# Designing an antibody Fv against ribosomal protein eL18

The target was large ribosomal subunit protein eL18 from a Candidatus Woesearchaeota archaeon.

Target sequence: MKPKTRKTDEGLLRLIRELKKTSNKENVNIWKAVAQNLEKPTRKRANVNLYKIDKYAKDNEYIIVPGKVLGVGEISKNINIAAYKFSDSAKSKVKNKMSIQELLRKNPKGNKTRIII

Starting Fv, numbered sequentially along each chain: VH: DVQLQESGPSLVKPSQTLSLTCSVTGDSKTSFLWSWIRKFPGNRLEYMGFVYNDGDAGYNPSLKSRISITRDTSKNQYYLDLNSVTTEDTATYYCANWALEYWGQGTLVTVSA VL: DIVLTQSPATLSVTPGNSVSLSCRASQSIDFVLHWYQQKSHESPRLLIKYAYDRASGIPSRFSGSGSGTDFTLSINSVETEDFGMYFCQQRANLPRTFGGGTKLEIK

Here is the predicted structure of the unmutated complex.
């Protein structure tokens, strides 16, 4: 299924460029850091279970996983999670989730945002 | 701090609906999900389910067809309804926050004819 | 459902001695295992989060260890206020499940 995978790769490249552009425009480093993590080969990108997010996140933060959120554990804190991908089990367990692109549009200055790898 | 109190009948007849209320006082802004747990005679604990402040709920599959958890956020109250009870539903019922850090004192509900 | 098996069911100990309580999961739950204490006529009290992390206000004589399927709660130098029920709980997968409990009683 090359067209579907290639379309996903093109979407990722656009996201990476948008992140770097916004980082320069808003003069904030967080988006460049997200972009650099997404540029890694797939085998090196973050795979983060919910329990790790729950352990380190603080209430009222935006959390970015520059990779895939996996479904082991639960979220007990009042947070919003942005990721490149969510596993099916993670999707069913997390109510406040979004794409990285959605977070970038909502919060371009990166206020109260933390990367978890 | 957050305080939780269960209320409702202590005796329910078989085949009826068990209905309980959890009243929350104190700083409830830190919690957005609320849980019901029960403890059977013999000390077995069972997680029953939860409700978000927006009304979405999730249930233990073992209770799925019989359980309903709802809320009234204007009253800071959360409700448990368990339909078609039997004597095997006799237990102490607790409400708690999602993280299970704050628990009510529990209320014993006996199901008998 | 993930089954948590606690052993022993009852553990008799003289105050001042140390004990270990076992919790075994039917499948891997990584580190997502919590420990609770429940004394007579009280609600459960959280002791240990994520297998290792003591909850706020919990004395250092309580410690947790293990990962995957085998977990241990250790109480070093048991005090008289420690007698009661101890439960493990997993939150790795839905539904949340508890172990059957270990009763810690005076010898």
């Amino acid at each position: 299924m090359k067209p579907k995978t290639r379309k996903t790769d093109e979407g990722l490249l656009r996201l990476i460029r948008e992140l770097k552009k916004t980082s320069n425009k808003e003069n904030v480093n967080i988006w460049k850091a997200v972009a650099q993590n997404l540029e890694k080969p797939t085998r090196k990108r973050a795979n983060v279970n919910l329990y790790k997010i729950d352990k380190y996140a603080k209430d009222n933060e935006y959390i970015i996983v520059p990779g895939k959120v996996l479904g082991v554990g639960e979220i007990s804190k009042n947070i919003n999670i942005a990721a490149y991908k969510f596993s099916d089990s993670a999707k069913s367990k997390v109510k406040n989730k979004m794409s990285i692109q959605e977070l970038l549009r909502k919060n371009p200055k990166g206020n109260k945002t933390r990367i978890i790898i | 701090d957050v305080q939780l109190q269960e209320s409702g009948p202590s005796l329910v007849k078989p085949s009826q609906t068990l209905s309980l209320t959890c009243s929350v006082t104190g700083d409830s802004k830190t919690s957005f999900l609320w849980s019901w747990i029960r403890k059977f005679p013999g000390n077995r604990l069972e997680y029953m389910g939860f409700v978000y402040n927006d009304g979405d709920a999730g249930y233990n599959p073992s209770l799925k067809s019989r359980i309903s958890i709802t809320r009234d956020t204007s009253k800071n109250q959360y409700y448990l309804d368990l339909n078609s009870v039997t004597t095997e539903d006799t237990a102490t019922y607790y409400c708690a926050n999602w993280a299970l850090e704050y628990w009510g004192q529990g209320t014993l509900v006996t199901v008998s004819a | 459902d993930i089954v948590l098996t606690q052993s022993p069911a009852t553990l008799s100990v003289t105050p001042g001695n140390s004990v270990s309580l076992s919790c075994r999961a039917s499948q891997s739950i990584d580190f997502v295992l919590h420990w609770y204490q429940q004394k007579s006529h009280e609600s459960p009290r959280l002791l240990i989060k994520y297998a290792y992390d003591r909850a706020s206000g919990i004395p250092s004589r309580f410690s947790g260890s293990g990962s995957g399927t085998d977990f241990t709660l250790s109480i070093n130098s048991v005090e008289t206020e420690d007698f009661g029920m101890y439960f493990c709980q997993q939150r790795a997968n839905l539904p949340r499940t508890f172990g059957g409990g270990t009763k810690l009683e005076i010898k």

Every structure and binding effect here was a computed best guess, and none was measured.

## Round 1: VL Y50M + D53G

We first modeled VL Y50M + D53G, which appeared to impair binding severely. In the starting design, our first template, VL Y50 rested against target Y51 and hydrogen-bonded to target D54, while VL D53 formed a salt bridge with target K55. Methionine and glycine could supply neither hydroxyl nor charge, which may explain why no reliable complex emerged. The template stayed.

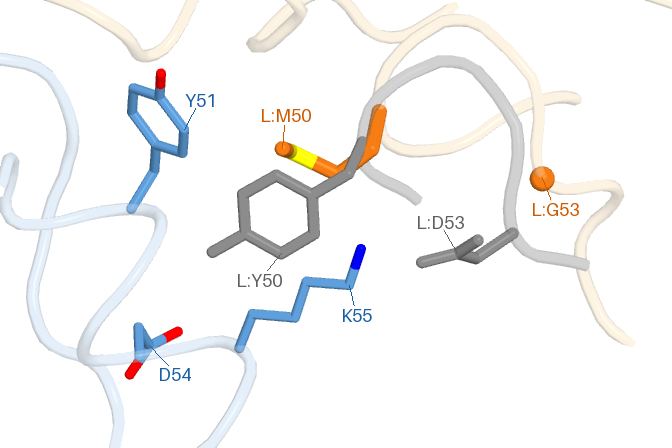
VL Y50M + D53G beside target Y51, D54 and K55, with old side chains in gray, new ones in orange and target residues in blue. Only one of the repeated predictions is pictured each time, with dashes for its possible hydrogen bonds; only those that persist from model to model count as bonds in the text.

## Round 2: VH S31N + W98N

In our computational screen, VH S31N + W98N was predicted to strengthen binding. VH W98 had lain against target E74 and S76 and bonded to the I75 backbone. Asparagine instead hydrogen-bonded to the S76 backbone, and VL Y50 gained packing on target K55. VH 31 made no lasting contact before or after. A small amide may have suited this polar loop, though neither substitution was tested alone. This became the template.

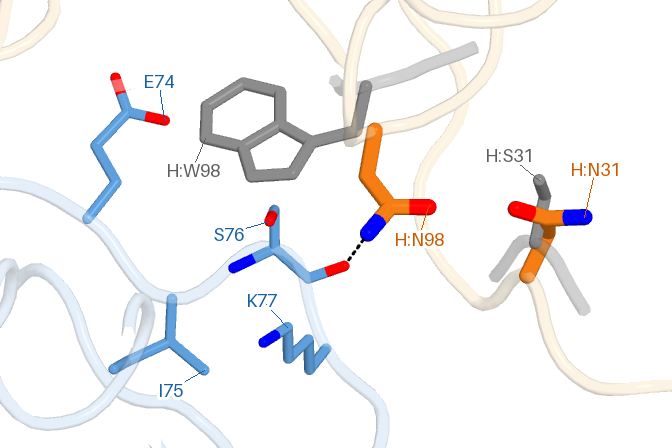
VH W98N + S31N with target E74, I75, S76 and K77.

## Round 3: VH Y52W + D56Y and VL Y50W

The predicted affinity conferred by VH Y52W + D56Y with VL Y50W trailed far behind the template's. VH W52 extended its reach from target K95 to S76, K77 and N78. But VH Y56 merely lay against K95, where aspartate had paired with its charge, and VL W50 lost the hydrogen bond to target D54. Extra aromatic surface apparently could not replace those polar partnerships, and we kept the template.

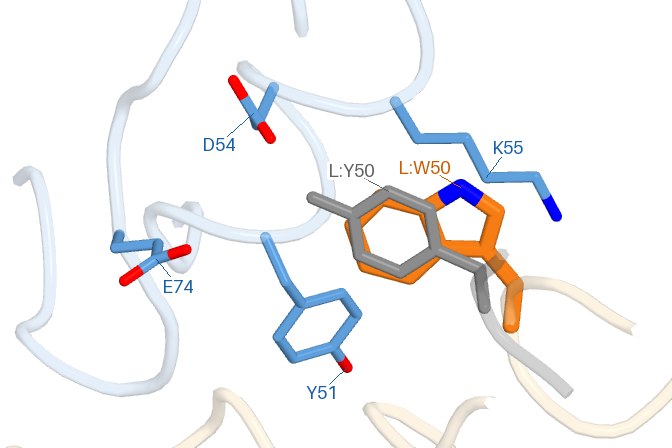
VL Y50W with target Y51, D54, K55 and E74.

## Round 4: VH Y52L and VL R96S

Relative to the template, VH Y52L with VL R96S greatly weakened the modeled association, and no dependable pose was found. In the template, CDR-H2 residue Y52 leaned on target K95, and CDR-L3 residue R96 formed a salt bridge with target E74. Serine was too short and neutral to take over that bridge, a plausible cost, although the lost ring may also have mattered. Neither was kept.

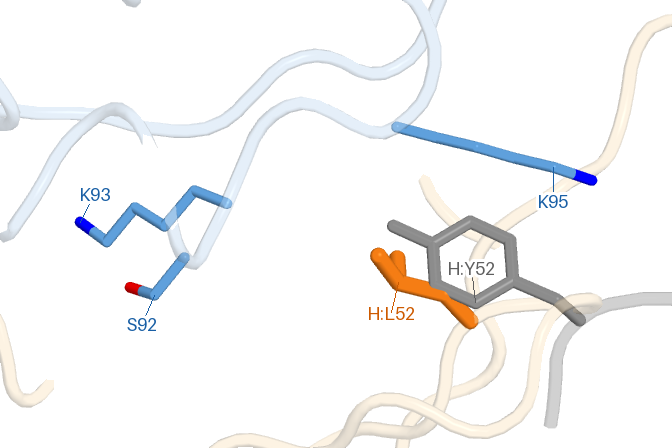
VH Y52L with target S92, K93 and K95.

## Round 5: VH T30L + N98W

The VH T30L + N98W variant was predicted to bind more weakly than the template, which we retained. Tryptophan recovered its original contacts and gave up the bond to the target S76 backbone. In CDR-H1, T30 had just grazed target N78, whereas leucine pressed on target D59. The result was consistent with a preference for asparagine at VH 98, but hydrocarbon beside a carboxylate could also have been responsible.

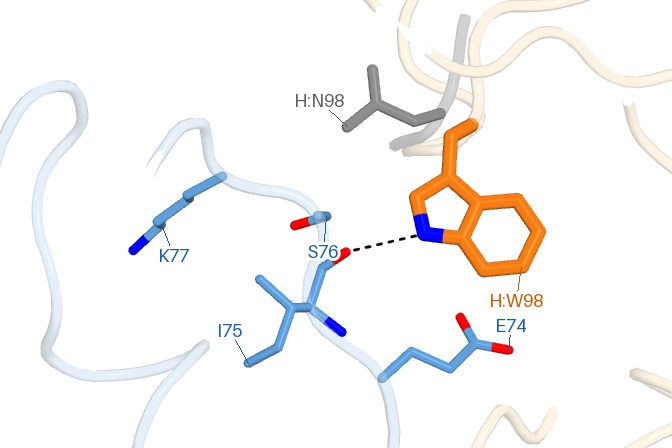
VH N98W with target E74, I75, S76 and K77.

## Round 6: VL D53Y + L94K

Next we modeled VL D53Y + L94K, which appeared to impair binding sharply. VL Y53 packed on target K55 and hydrogen-bonded to it, but the salt bridge was gone. VL K94 lay against target K93 as leucine had, now bringing a like charge. Both changes made the binder more positive near target lysines, a likely reason for the decline. The template stood.

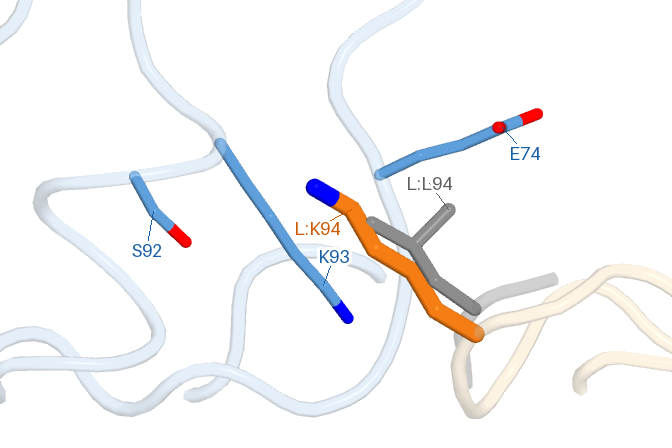
VL L94K with target E74, S92 and K93.

## Round 7: VH T30V + Y52F

The screen predicted that VH T30V + Y52F would weaken binding. Each substitution removed a hydroxyl. VH F52 still packed on target K95, while VH V30 exchanged a slight touch on target N78 for packing on D59. As in round 5, a nonpolar group beside that acid may have been unfavorable, though the tyrosine hydroxyl could have mattered too. We set both aside.

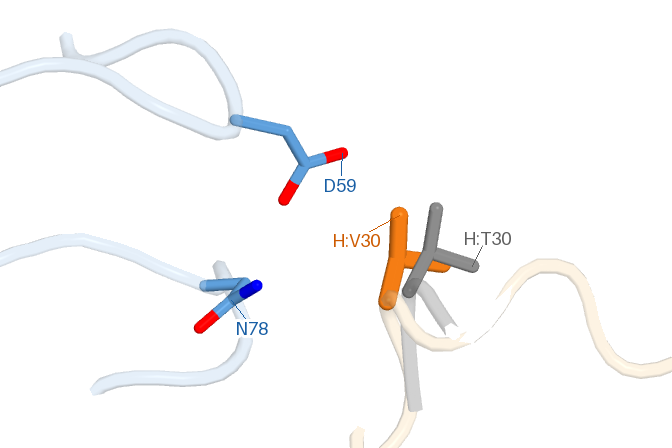
VH T30V with target D59 and N78.

## Round 8: VH A99L and VL R91K + N93V

The computed affinity conferred by VH A99L with VL R91K + N93V fell well short of the template's. VH L99 packed on target S76, which alanine had only brushed. VL 91 still lay against target E74, and VL 93 still skimmed target K93. These contacts did not explain so large a drop. The template was unchanged.

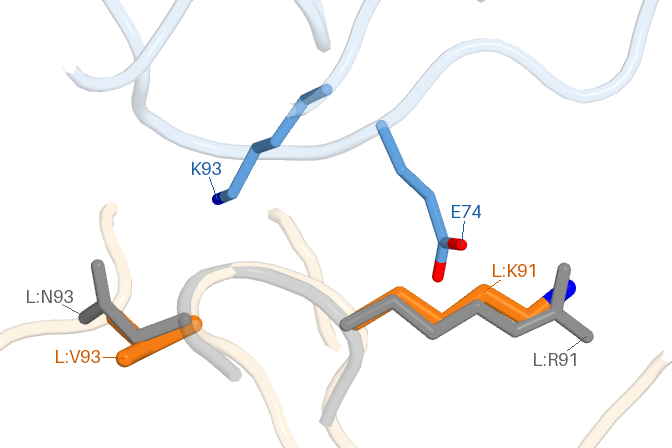
VL R91K + N93V with target E74 and K93.

## Round 9: VH Y52F and VL Y50H

Compared with the template, VH Y52F with VL Y50H drastically weakened the predicted association, leaving no trustworthy pose. VH Y52 had packed on target K95, and VL Y50 had spanned target Y51, D54 and K55. Since phenylalanine at VH 52 had allowed a complex in round 7, suspicion fell on the histidine, perhaps too short to reach D54. Both tyrosines stayed.

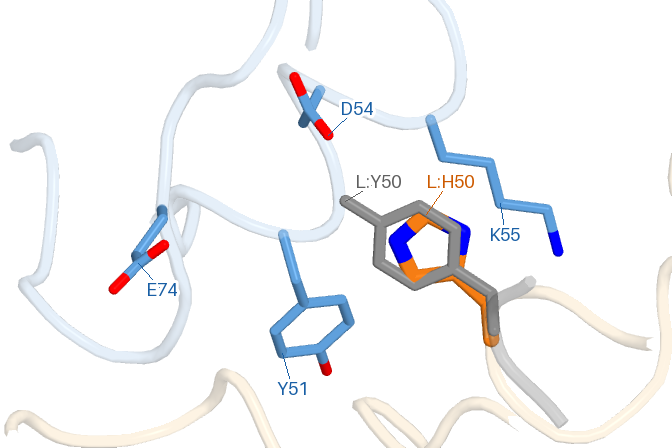
VL Y50H with target Y51, D54, K55 and E74.

## Round 10: VH K29I + F32R and VL A92F

The variant carrying VH K29I + F32R and VL A92F was a stronger predicted binder than the template. VH R32 replaced phenylalanine's packing on target N78 with a salt bridge to D59, while VH 29 lost its faint touch on N78. Nearby, VH T30 and N31 gained backbone hydrogen bonds to target N78 and N60, respectively, and VH L33 met target K77.

VL F92 packed on target V72, in place of alanine's backbone bonds to G73 and K93. VH N98 lost its bond to target S76, and VL D30 left target Y51. Matching charge to an acid and a ring to a valine plausibly outweighed these losses, though the credit could not be divided. All three entered the template.

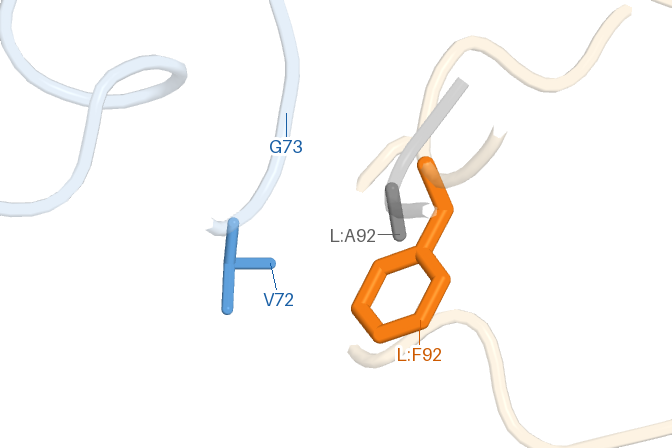
VL A92F with target V72 and G73.

## Round 11: VH L33Q + A99H and VL R91H

Here we modeled VH L33Q + A99H with VL R91H, and binding appeared badly impaired, with no convincing placement on the target. VH L33 had packed on target K77 and N78, VH A99 had grazed target S76, and VL R91 had lain along target E74. Lost nonpolar packing, crowding at VH 99 or the missing arginine could each have contributed. None was carried forward.

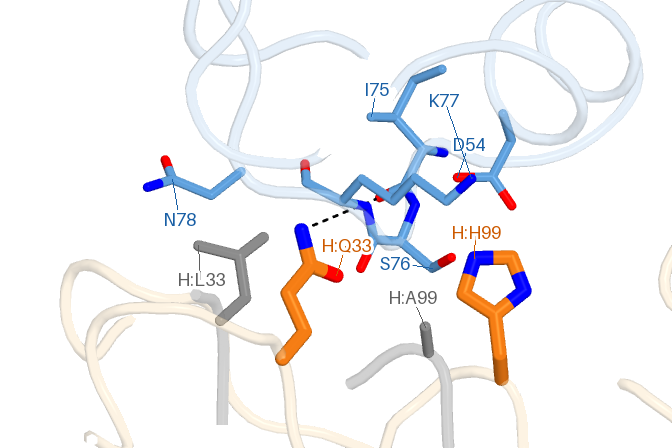
VH L33Q + A99H with target D54, I75, S76, K77 and N78.

## Round 12: VL F31W + Y50T + F92G

In the screen, VL F31W + Y50T + F92G was predicted to weaken binding. VL W31 kept phenylalanine's packing on target Y51. VL T50, however, hardly reached target Y51 and K55, whose backbones tyrosine had hydrogen-bonded, and VL G92 gave up target V72. New packing by VL D30, V32 and D53 apparently did not make up for the missing rings. The template held.

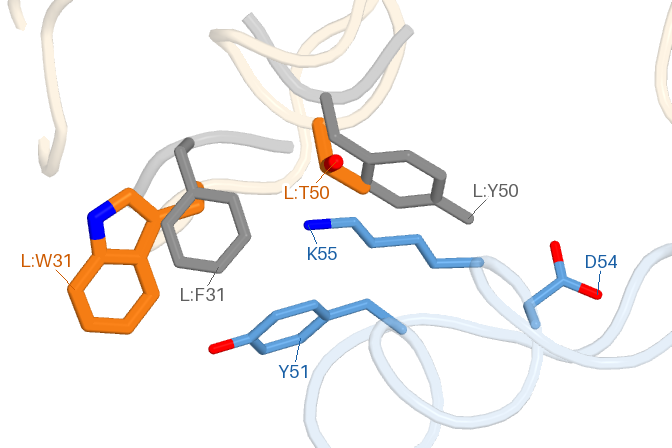
VL Y50T + F31W with target Y51, D54 and K55.

## Round 13: VL F31Y + L94S

The expected affinity conferred by VL F31Y + L94S exceeded the template's. In CDR-L1, Y31 kept the packing on target Y51 and added K55. VL S94 made no persistent contact, where leucine had only grazed target E74. VL D30 regained its packing and hydrogen bond with target Y51, and VH D54 packed on target K95. Tyrosine may have suited this partly charged helix surface, though serine could have helped too. We adopted both.

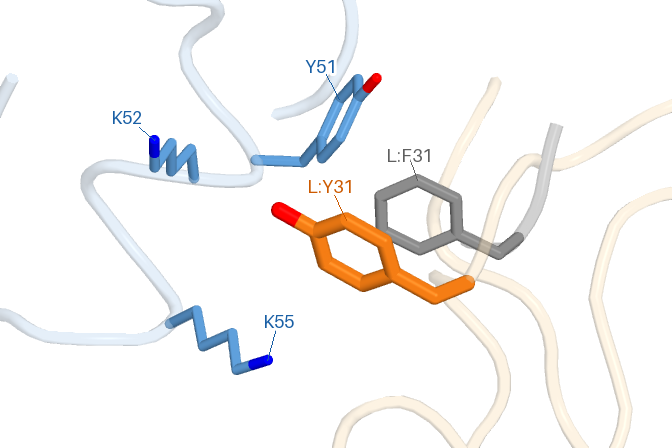
VL F31Y with target Y51, K52 and K55.

## Round 14: VH N53T and VL Y52S

Relative to the template, VH N53T with VL Y52S left the modeled association about the same. VH 53 traded a hydrogen bond to target N78 for packing on it, and VL 52 had no steady contact either way. Both positions seemed tolerant of these changes, but the template remained.

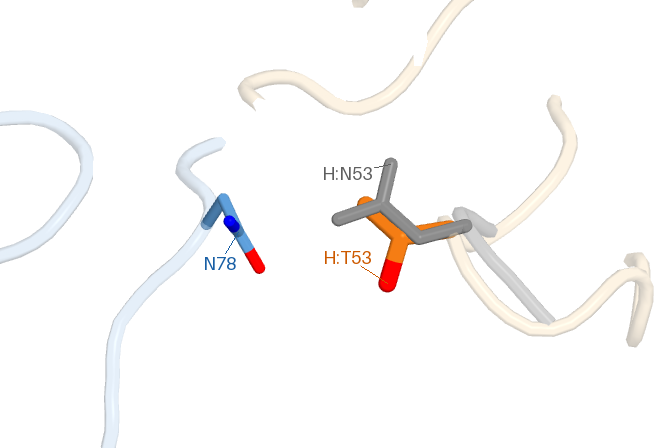
VH N53T with target N78.

## Round 15: VH A99M and VL D53Y

The variant with VH A99M and VL D53Y was a weaker predicted binder than the template. Where the old residues had made only glancing contact, VH M99 packed on target S76 and K77, and VL Y53 on target K55. VL R96 gained a hydrogen bond to target S76, and VH E101 no longer sat near the like-charged target D59. Yet VL Y50 lost its bond to target D54, and VH D54 its packing on target K95. The added bulk may have unsettled these contacts, and we kept the template.

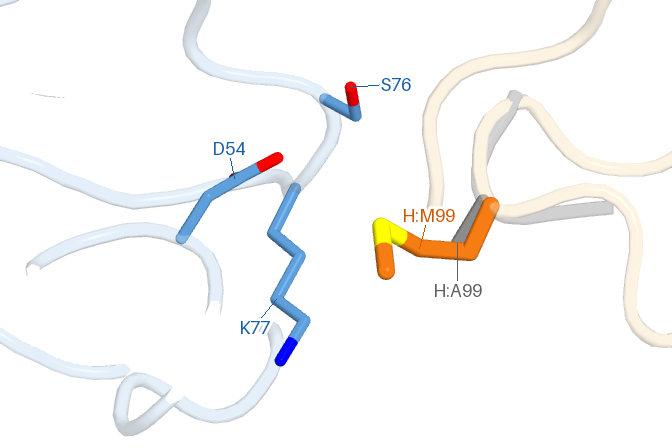
VH A99M with target D54, S76 and K77.

## The resulting design and what the target favored

The best design came from round 13 and carried VH K29I + S31N + F32R + W98N and VL F31Y + A92F + L94S. It was predicted to bind far better than the starting Fv, with a confidently modeled interface.

Final sequence: VH: DVQLQESGPSLVKPSQTLSLTCSVTGDSITNRLWSWIRKFPGNRLEYMGFVYNDGDAGYNPSLKSRISITRDTSKNQYYLDLNSVTTEDTATYYCANNALEYWGQGTLVTVSA VL: DIVLTQSPATLSVTPGNSVSLSCRASQSIDYVLHWYQQKSHESPRLLIKYAYDRASGIPSRFSGSGSGTDFTLSINSVETEDFGMYFCQQRFNSPRTFGGGTKLEIK

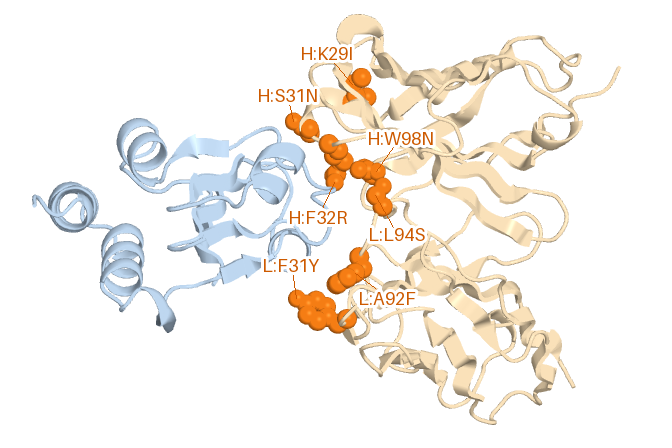
The whole final complex, with the target in pale blue, the binder in pale orange and side chains that differ from the start as orange spheres.

Because substitutions came in groups, each positional preference remained an inference. The predictions favored complementary charges: VH R32 against target D59, VL R96 against target E74 with VL R91 alongside, and VH D54 and D56 against target K95, flanked by VH Y52.

They also favored rings around target Y51. VL Y31 packed on Y51 and K55, while VL F92 covered Y51 and V72 and, in the final model, bonded to the G73 backbone. VL Y50 hydrogen-bonded to target D54 and the K55 backbone, and every variant replacing it fared worse. Along target S76 to N78, the preferred design used leucine at VH 33 and a compact asparagine at VH 98.

The predictions argued against enlarging VH A99, placing a nonpolar residue at VH 30, putting lysine opposite target K93, replacing the VL arginines beside target E74, or trading the acids at VH 56 and VL 53 for aromatic bulk.